User: How does this starting minibinder sit on its target, a thioredoxin from Oceanispirochaeta?

Target: MTDLKDMQEIQDLMSSDGFHLFYLSRPACGVCTAVKEKVLVLLEDFPHIDSYYVNLDLVPEAAGQFSIFTIPAILLYVNGSEYVREARYLSITDLEHQIRRPYELAFNPS

Starting design: NIALRRFRRIYREFKPEFSPEQKELARQMGEAMEARDKREARRLLAEQKRMPQNAPDAAPAALLRVQVSQFLQ

The two are predicted to dock like this:
């Protein structure tokens, strides 16, 4: 995951072409490290997804911009549109199901 | 033309979810890609990007934009 440290960089990526996954957390979140590692393992199956870590202690305005009320949170943006939002009950299985179909439609040759 | 083939597959899968306005825009995009009219495809891409991004069809419309962007490269 690439660490993002300012809101302008986040906004530029949100509006850009491609599949952009944002992982939002805080250092004080006890479970967020374990969830982050599971997400990294999942993303090995999706090489065309670029992933970013957002520390909400360093970029607090991102919580308001994304309307994030609980952490950890995951957002998938595809060519400027929010495609996936998981925050409260973050399940790796549910995340994969939400990611896989749009990914296959976008990148499978058939 | 891989981009057009993927575009048509995506459109068929999500057609019931598209608003009438989005269906008409997608129809015009497909015609522009088939005709290899890059100027028109670029114009239509910009028009779709201006549609509300909080609508229920915004996410599947983004998948159509992926293919139009690939066609334009």
């Amino acid at each position: 995951m690439t660490d993002l440290k300012d809101m302008q960089e986040i906004q530029d990526l949100m509006s850009s072409d491609g599949f952009h996954l944002f992982y939002l957390s805080r250092p004080a979140c006890g479970v967020c490290t374990a969830v982050k590692e599971k997400v990294l393992v999942l993303l090995e199956d999706f090489p065309h997804i670029d992933s970013y870590y957002v520390n909400l202690d360093l970029v607090p305005e991102a919580a308001g911009q994304f309307s994030i009320f609980t952490i950890p949170a995951i957002l998938l943006y595809v060519n400027g549109s929010e495609y996936v939002r998981e925050a409260r009950y973050l399940s790796i299985t549910d995340l994969e199901h939400q990611i896989r179909r749009p990914y296959e439609l976008a990148f499978n040759p058939s | 033309n891989i981009a057009l083939r993927r575009f048509r597959r995506i459109y068929r899968e999500f057609k019931p979810e598209f608003s009438p306005e989005q269906k008409e825009l997608a129809r015009q995009m497909g015609e522009a890609m088939e005709a290899r009219d890059k100027r028109e495809a670029r114009r239509l891409l910009a028009e779709q990007k201006r549609m509300p991004q909080n609508a229920p069809d915004a996410a599947p419309a983004a998948l159509l934009r992926v293919q139009v962007s690939q066609f334009l490269q």

Model: Binder helix 1 lies against the target's C-terminal helix and tail, with I10 and F14 touching target L105. Binder helix 4 covers target V78, N79, S81, Y83 and P102. All structures and binding effects here are computed and would need testing in the lab.

User: What happens with R6K in helix 1 and V66F in helix 4?

Model: The pair gives a predicted gain and becomes the baseline. V66 reaches only target N79, whereas F66 also meets G18, F19, A106 and F107, plausibly filling a largely hydrophobic patch. K6 keeps arginine's hydrogen bond to the target's N108 backbone, trades the F107 backbone bond for one to A106, and rests against P109 instead of F107. Neither substitution can be credited separately.

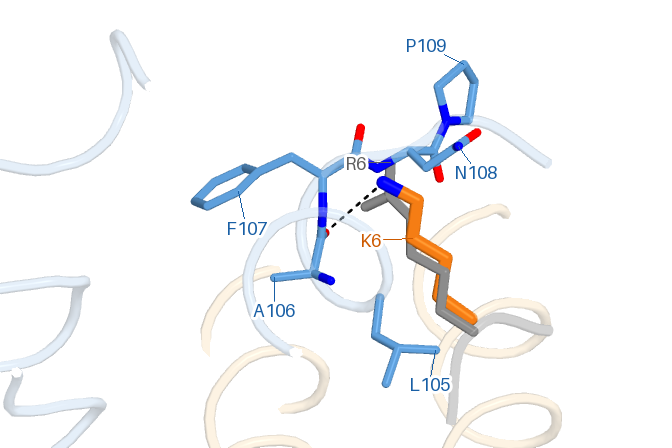
R6K is shown near target A106, F107, N108 and P109, with the old side chain gray, the new one orange and target residues blue. These views use one predicted model apiece and draw its polar contacts as dashes; the text follows the consensus of the predictions, so the two can differ.

User: What about Q53D, in a loop, with Q67N in helix 4?

Model: Predicted binding is much weaker, with no reliable placement of the binder. In the baseline, Q53 hydrogen-bonds to target S81, and Q67 to the target's A106 backbone. The shorter replacements may not reach these partners.

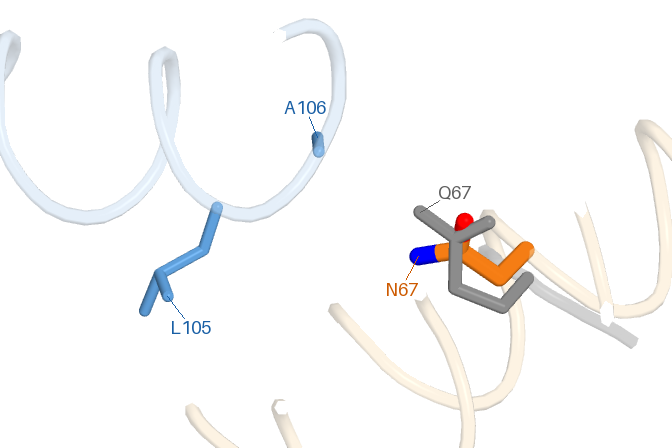
Q67N is shown beside target L105 and A106.

User: And E13D in helix 1 with P60E in helix 4?

Model: Computed binding goes down sharply, and the arrangement becomes uncertain. E13 forms a salt bridge with target R101, which aspartate's shorter reach could strain. P60 only grazes target Y83, but its replacement could also be responsible.

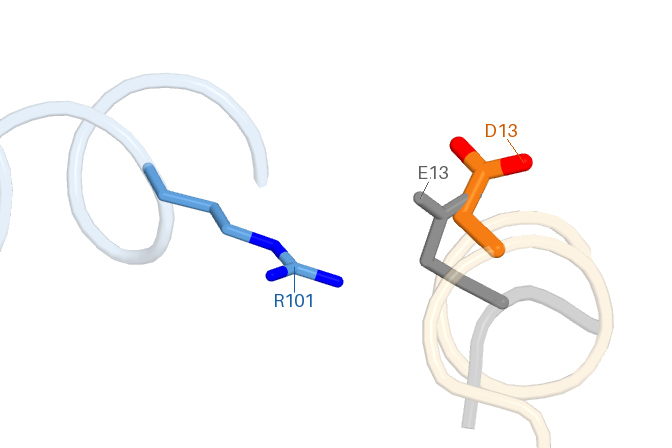
E13D is shown with target R101.

User: How does the loop substitution R36G fare?

Model: It brings a large predicted loss, leaving no dependable model of the complex. R36 has no consistent contact with the target, so the interface offers no explanation.

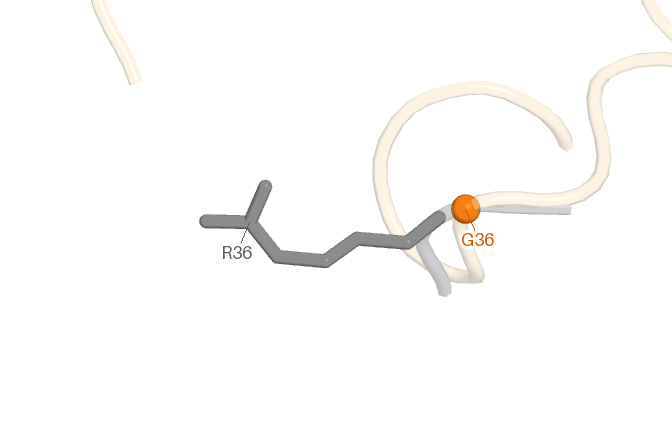
R36G is shown, with no target residue close enough to draw.

User: What does L63M do in helix 4?

Model: Predicted binding is weaker. Methionine keeps leucine's contacts with target Y83 and P102 and adds F19 and A106, while binder R9 picks up target L105. Touching more residues need not mean fitting better, and leucine's branched, less flexible shape may suit this site.

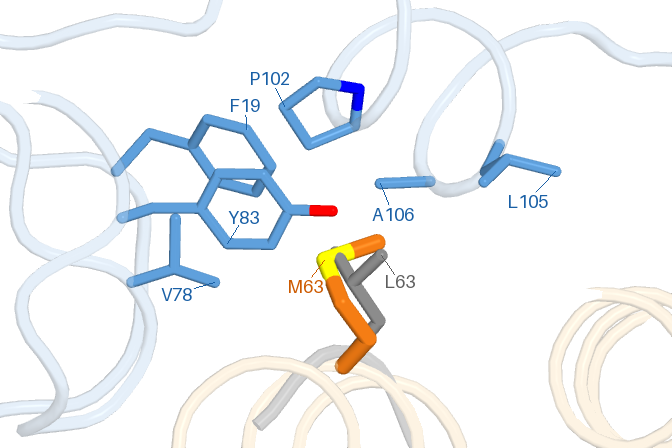
L63M is shown among target F19, Y83, P102 and A106.

User: And L63E?

Model: This is a large predicted loss, and the binder finds no convincing position. A charged carboxylate replaces the hydrocarbon against target Y83 and P102, and shielding that charge from water is probably costly.

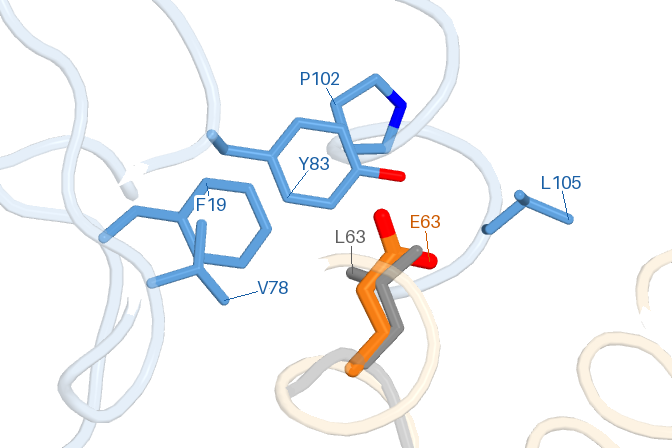
L63E is laid onto the earlier design's pose, near target Y83 and P102.

User: What comes of A62E with L63V?

Model: Computed binding falls steeply, with no trustworthy docking. A62 sits against target V78, where glutamate would add bulk and charge, and valine may fall short of target Y83 and P102. Either could be the cause.

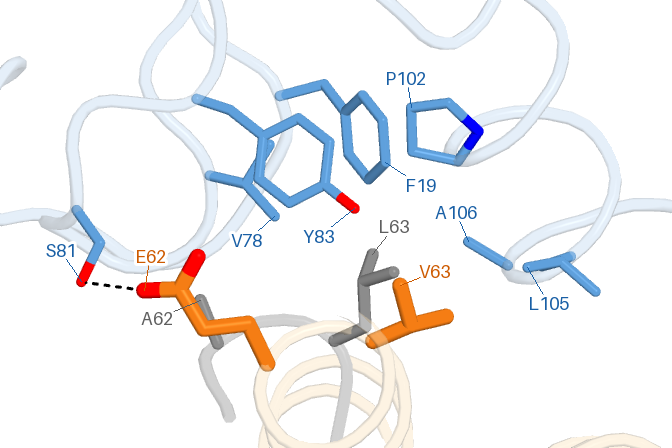
L63V and A62E are shown near target V78, Y83 and P102.

User: The next round pairs A59T and R65Y in helix 4. What is the result?

Model: It is a predicted loss. T59 only brushes target Y83, which alanine sits against. Y65 bonds to target N79 through backbone but lacks arginine's hydrogen bond to S81. Binder L63 gains contact with target L105 as I10 loses it, and binder S69 touches target D17 without its former hydrogen bond. The lost bonds may contribute.

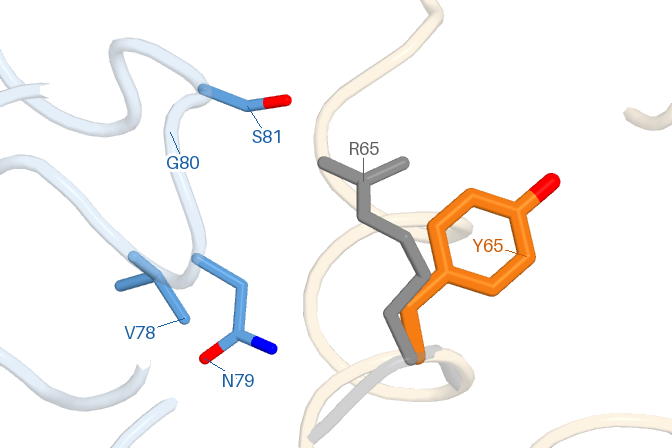
R65Y is shown beside target N79 and S81.

User: How about Q53Y with Q67W?

Model: Predicted binding is far weaker, and the binder's placement is unresolved. Bulky aromatics replace the glutamines bonded to target S81 and A106. Both shorter and larger pairs lose, suggesting that at least one position favors glutamine's shape.

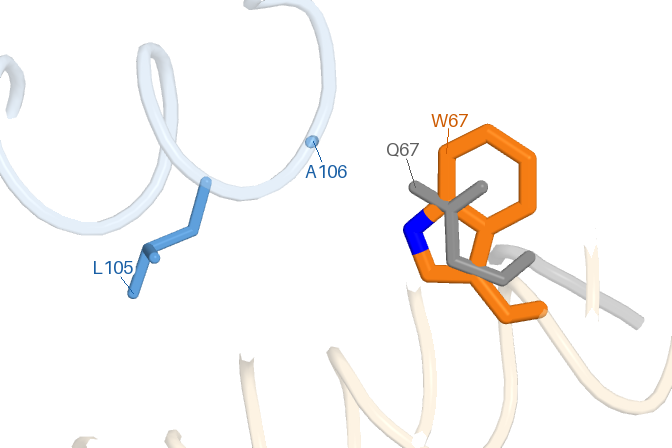
Q67W is shown next to target L105 and A106.

User: What does A59E do?

Model: Computed binding goes down. E59 still meets target Y83, but binder Q53 and R65 both lose their hydrogen bonds to target S81. New contacts, binder L63 with target L105 and a bond from binder S69 to target N79, apparently fail to compensate. The larger side chain may shift helix 4.

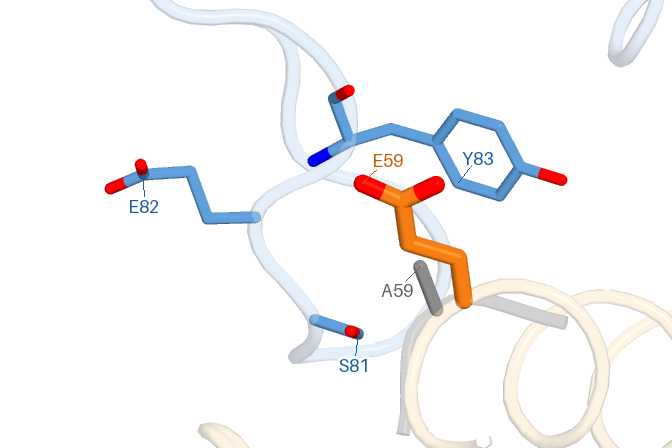
E59 from A59E is shown near target S81, E82 and Y83.

User: And K6W?

Model: The predicted loss is large, with no credible bound arrangement. K6 bonds to the backbone of target A106 and N108 and touches P109. A rigid indole probably cannot reproduce the bonding of lysine's flexible, charged tip.

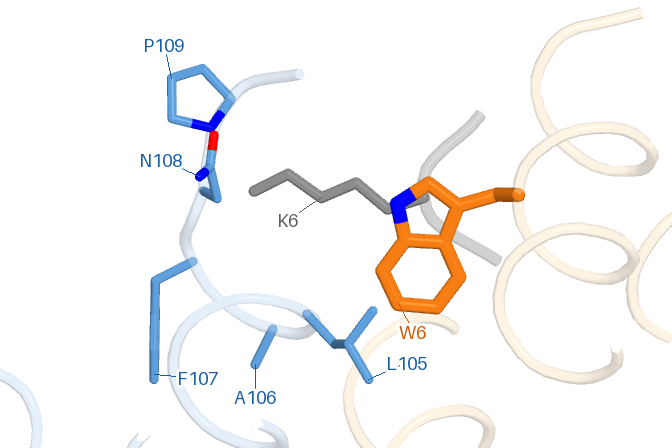
K6W is laid onto the earlier design's pose, near target A106, N108 and P109.

User: What about P16S in helix 1?

Model: Predicted binding is stronger, and this becomes the baseline. Neither proline nor serine makes lasting contact with the target, and binder Q67 loses its bond to target A106, so contacts do not explain the gain. Removing proline might relax the binder's helix.

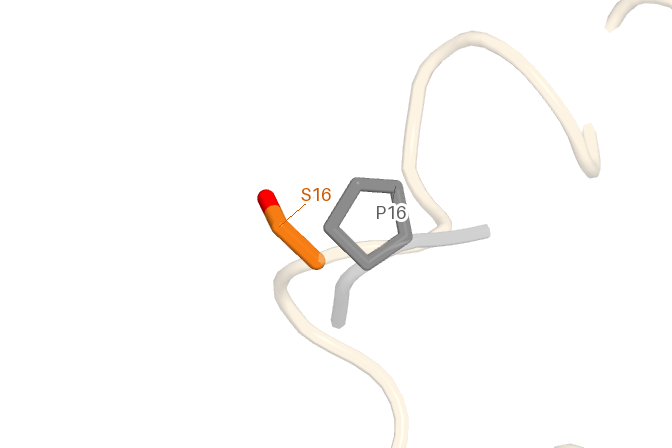
P16S is shown, with no target residue near enough to include.

User: How does A59G turn out?

Model: Computed binding drops a long way, and no clear binding mode emerges. Glycine removes the methyl group against target Y83 and may loosen helix 4. Given the threonine and glutamate results, this position seems to favor a small nonpolar side chain.

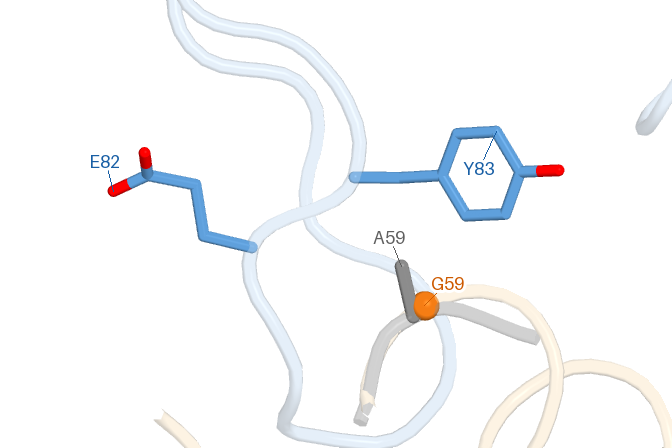
A59G is shown beside target E82 and Y83.

User: And L63S with Q67M?

Model: Together they give a large predicted loss and an uncertain complex. Small, polar serine would give up leucine's hydrophobic contact with target Y83 and P102. Q67 only skims target L105 and A106 in this baseline, though methionine's share is unknown.

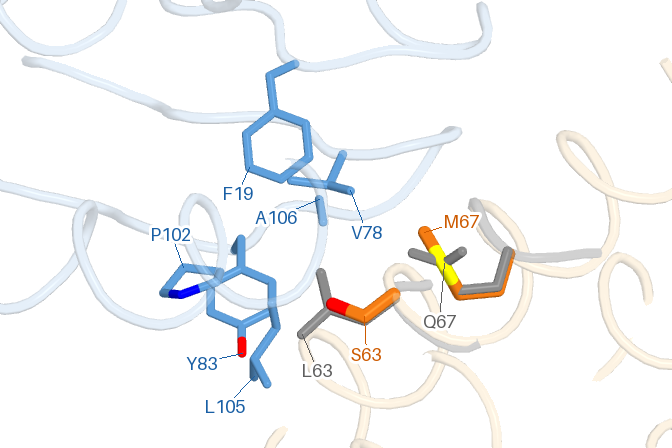
L63S and Q67M are laid onto the earlier design's pose, near target Y83, P102, L105 and A106.

User: What happens with K6Y and L63F?

Model: Predicted binding is much weaker, without a settled orientation. Tyrosine removes the amine that bonds to the target's A106 and N108 backbone, and phenylalanine may crowd target Y83 and P102. Both positions also lose with single substitutions, so the blame cannot be divided.

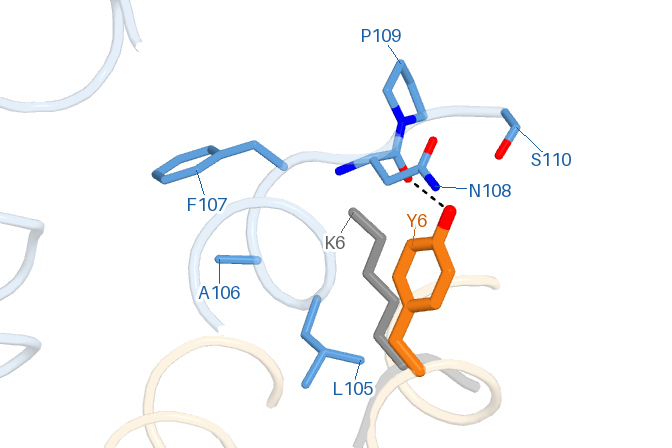
K6Y is shown near target A106, N108 and P109.

User: What about R9T in helix 1 with F66T?

Model: Computed binding goes down heavily, and the binder cannot be placed reliably. R9 lies near the like charge of target R101 but bonds to the target's S110 backbone. F66 covers target F19, N79, A106 and F107. Threonines may ease the repulsion while sacrificing both the bond and the aromatic contact.

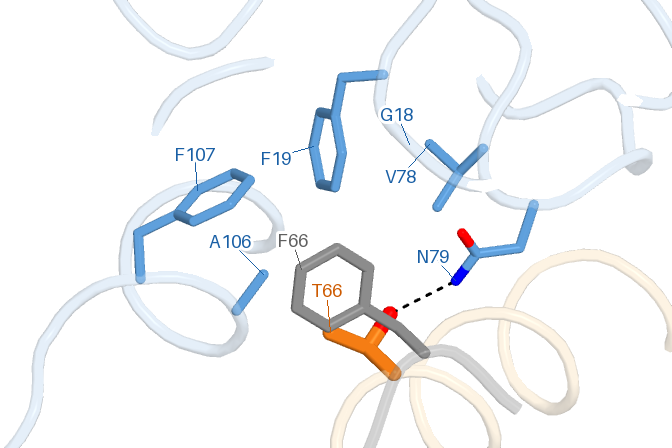
F66T is shown among target F19, N79, A106 and F107.

User: And Q67A with S69G in helix 4?

Model: They produce a large predicted loss, leaving the docking in doubt. Alanine shortens a side chain lightly touching target L105 and A106. Glycine removes the hydroxyl bonded to target D17 and could destabilize the helix.

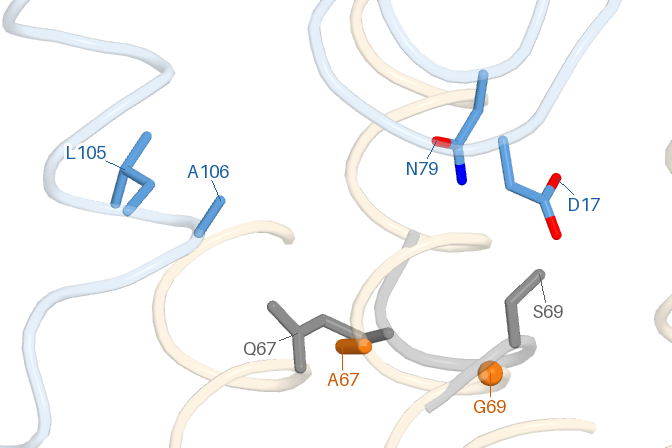
S69G and Q67A are shown near target D17, L105 and A106.

User: What does R36G do alongside L45I in helix 3?

Model: Computed binding goes up, making this the baseline. Neither position holds a contact with the target before or after, so any effect is presumably indirect. R36G alone gives a large predicted loss in an earlier round, but both P16S and L45I are now present, so its effect seems to depend on context.

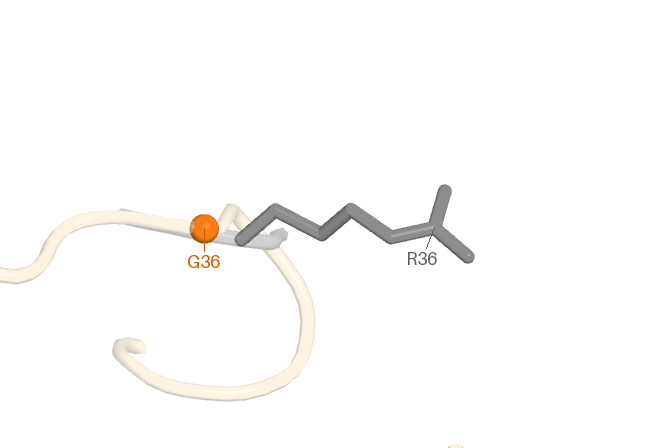
R36G is shown, with no target residue within drawing range.

User: Which design is best overall?

Model: This one, which carries R6K, P16S, R36G, L45I and V66F. Its predicted binding is much stronger than the starting design's, and its interface is modelled with confidence.

Final design: NIALRKFRRIYREFKSEFSPEQKELARQMGEAMEAGDKREARRLIAEQKRMPQNAPDAAPAALLRFQVSQFLQ

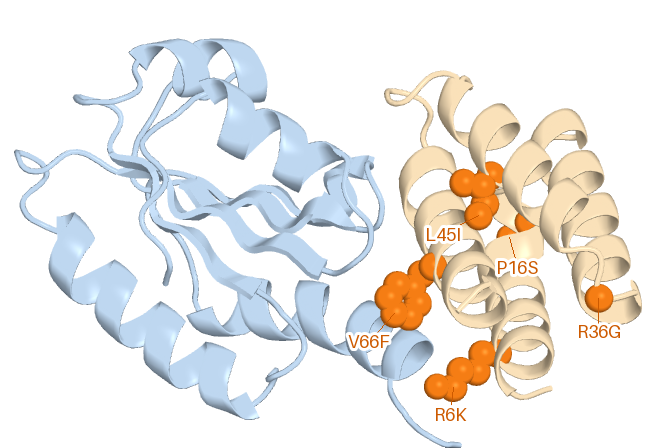
The final complex shows the target in pale blue, the binder in pale orange and side chains that differ from the start as orange spheres.

User: What does this target want from a binder?

Model: The predictions favor a closely fitted hydrophobic center. Binder L63 meets target Y83 and P102, small alanines at 59 and 62 meet Y83 and V78, and aromatic F66 covers F19, A106 and F107. Binder I10 and F14 rest against target L105.

Around that center, they favor polar side chains of suitable reach. Binder K6, R9 and Q67 bond to the target's C-terminal backbone, E13 pairs with target R101, Q53 and R65 bond to target S81, and S69 to target D17. Many of these are tested only in pairs, so their individual weights are uncertain.

The predictions argue against aromatics at binder position 6, glycine or glutamate at 59, and replacing leucine at 63, especially with a negative charge. Positions away from the interface also matter, in ways the contacts do not explain.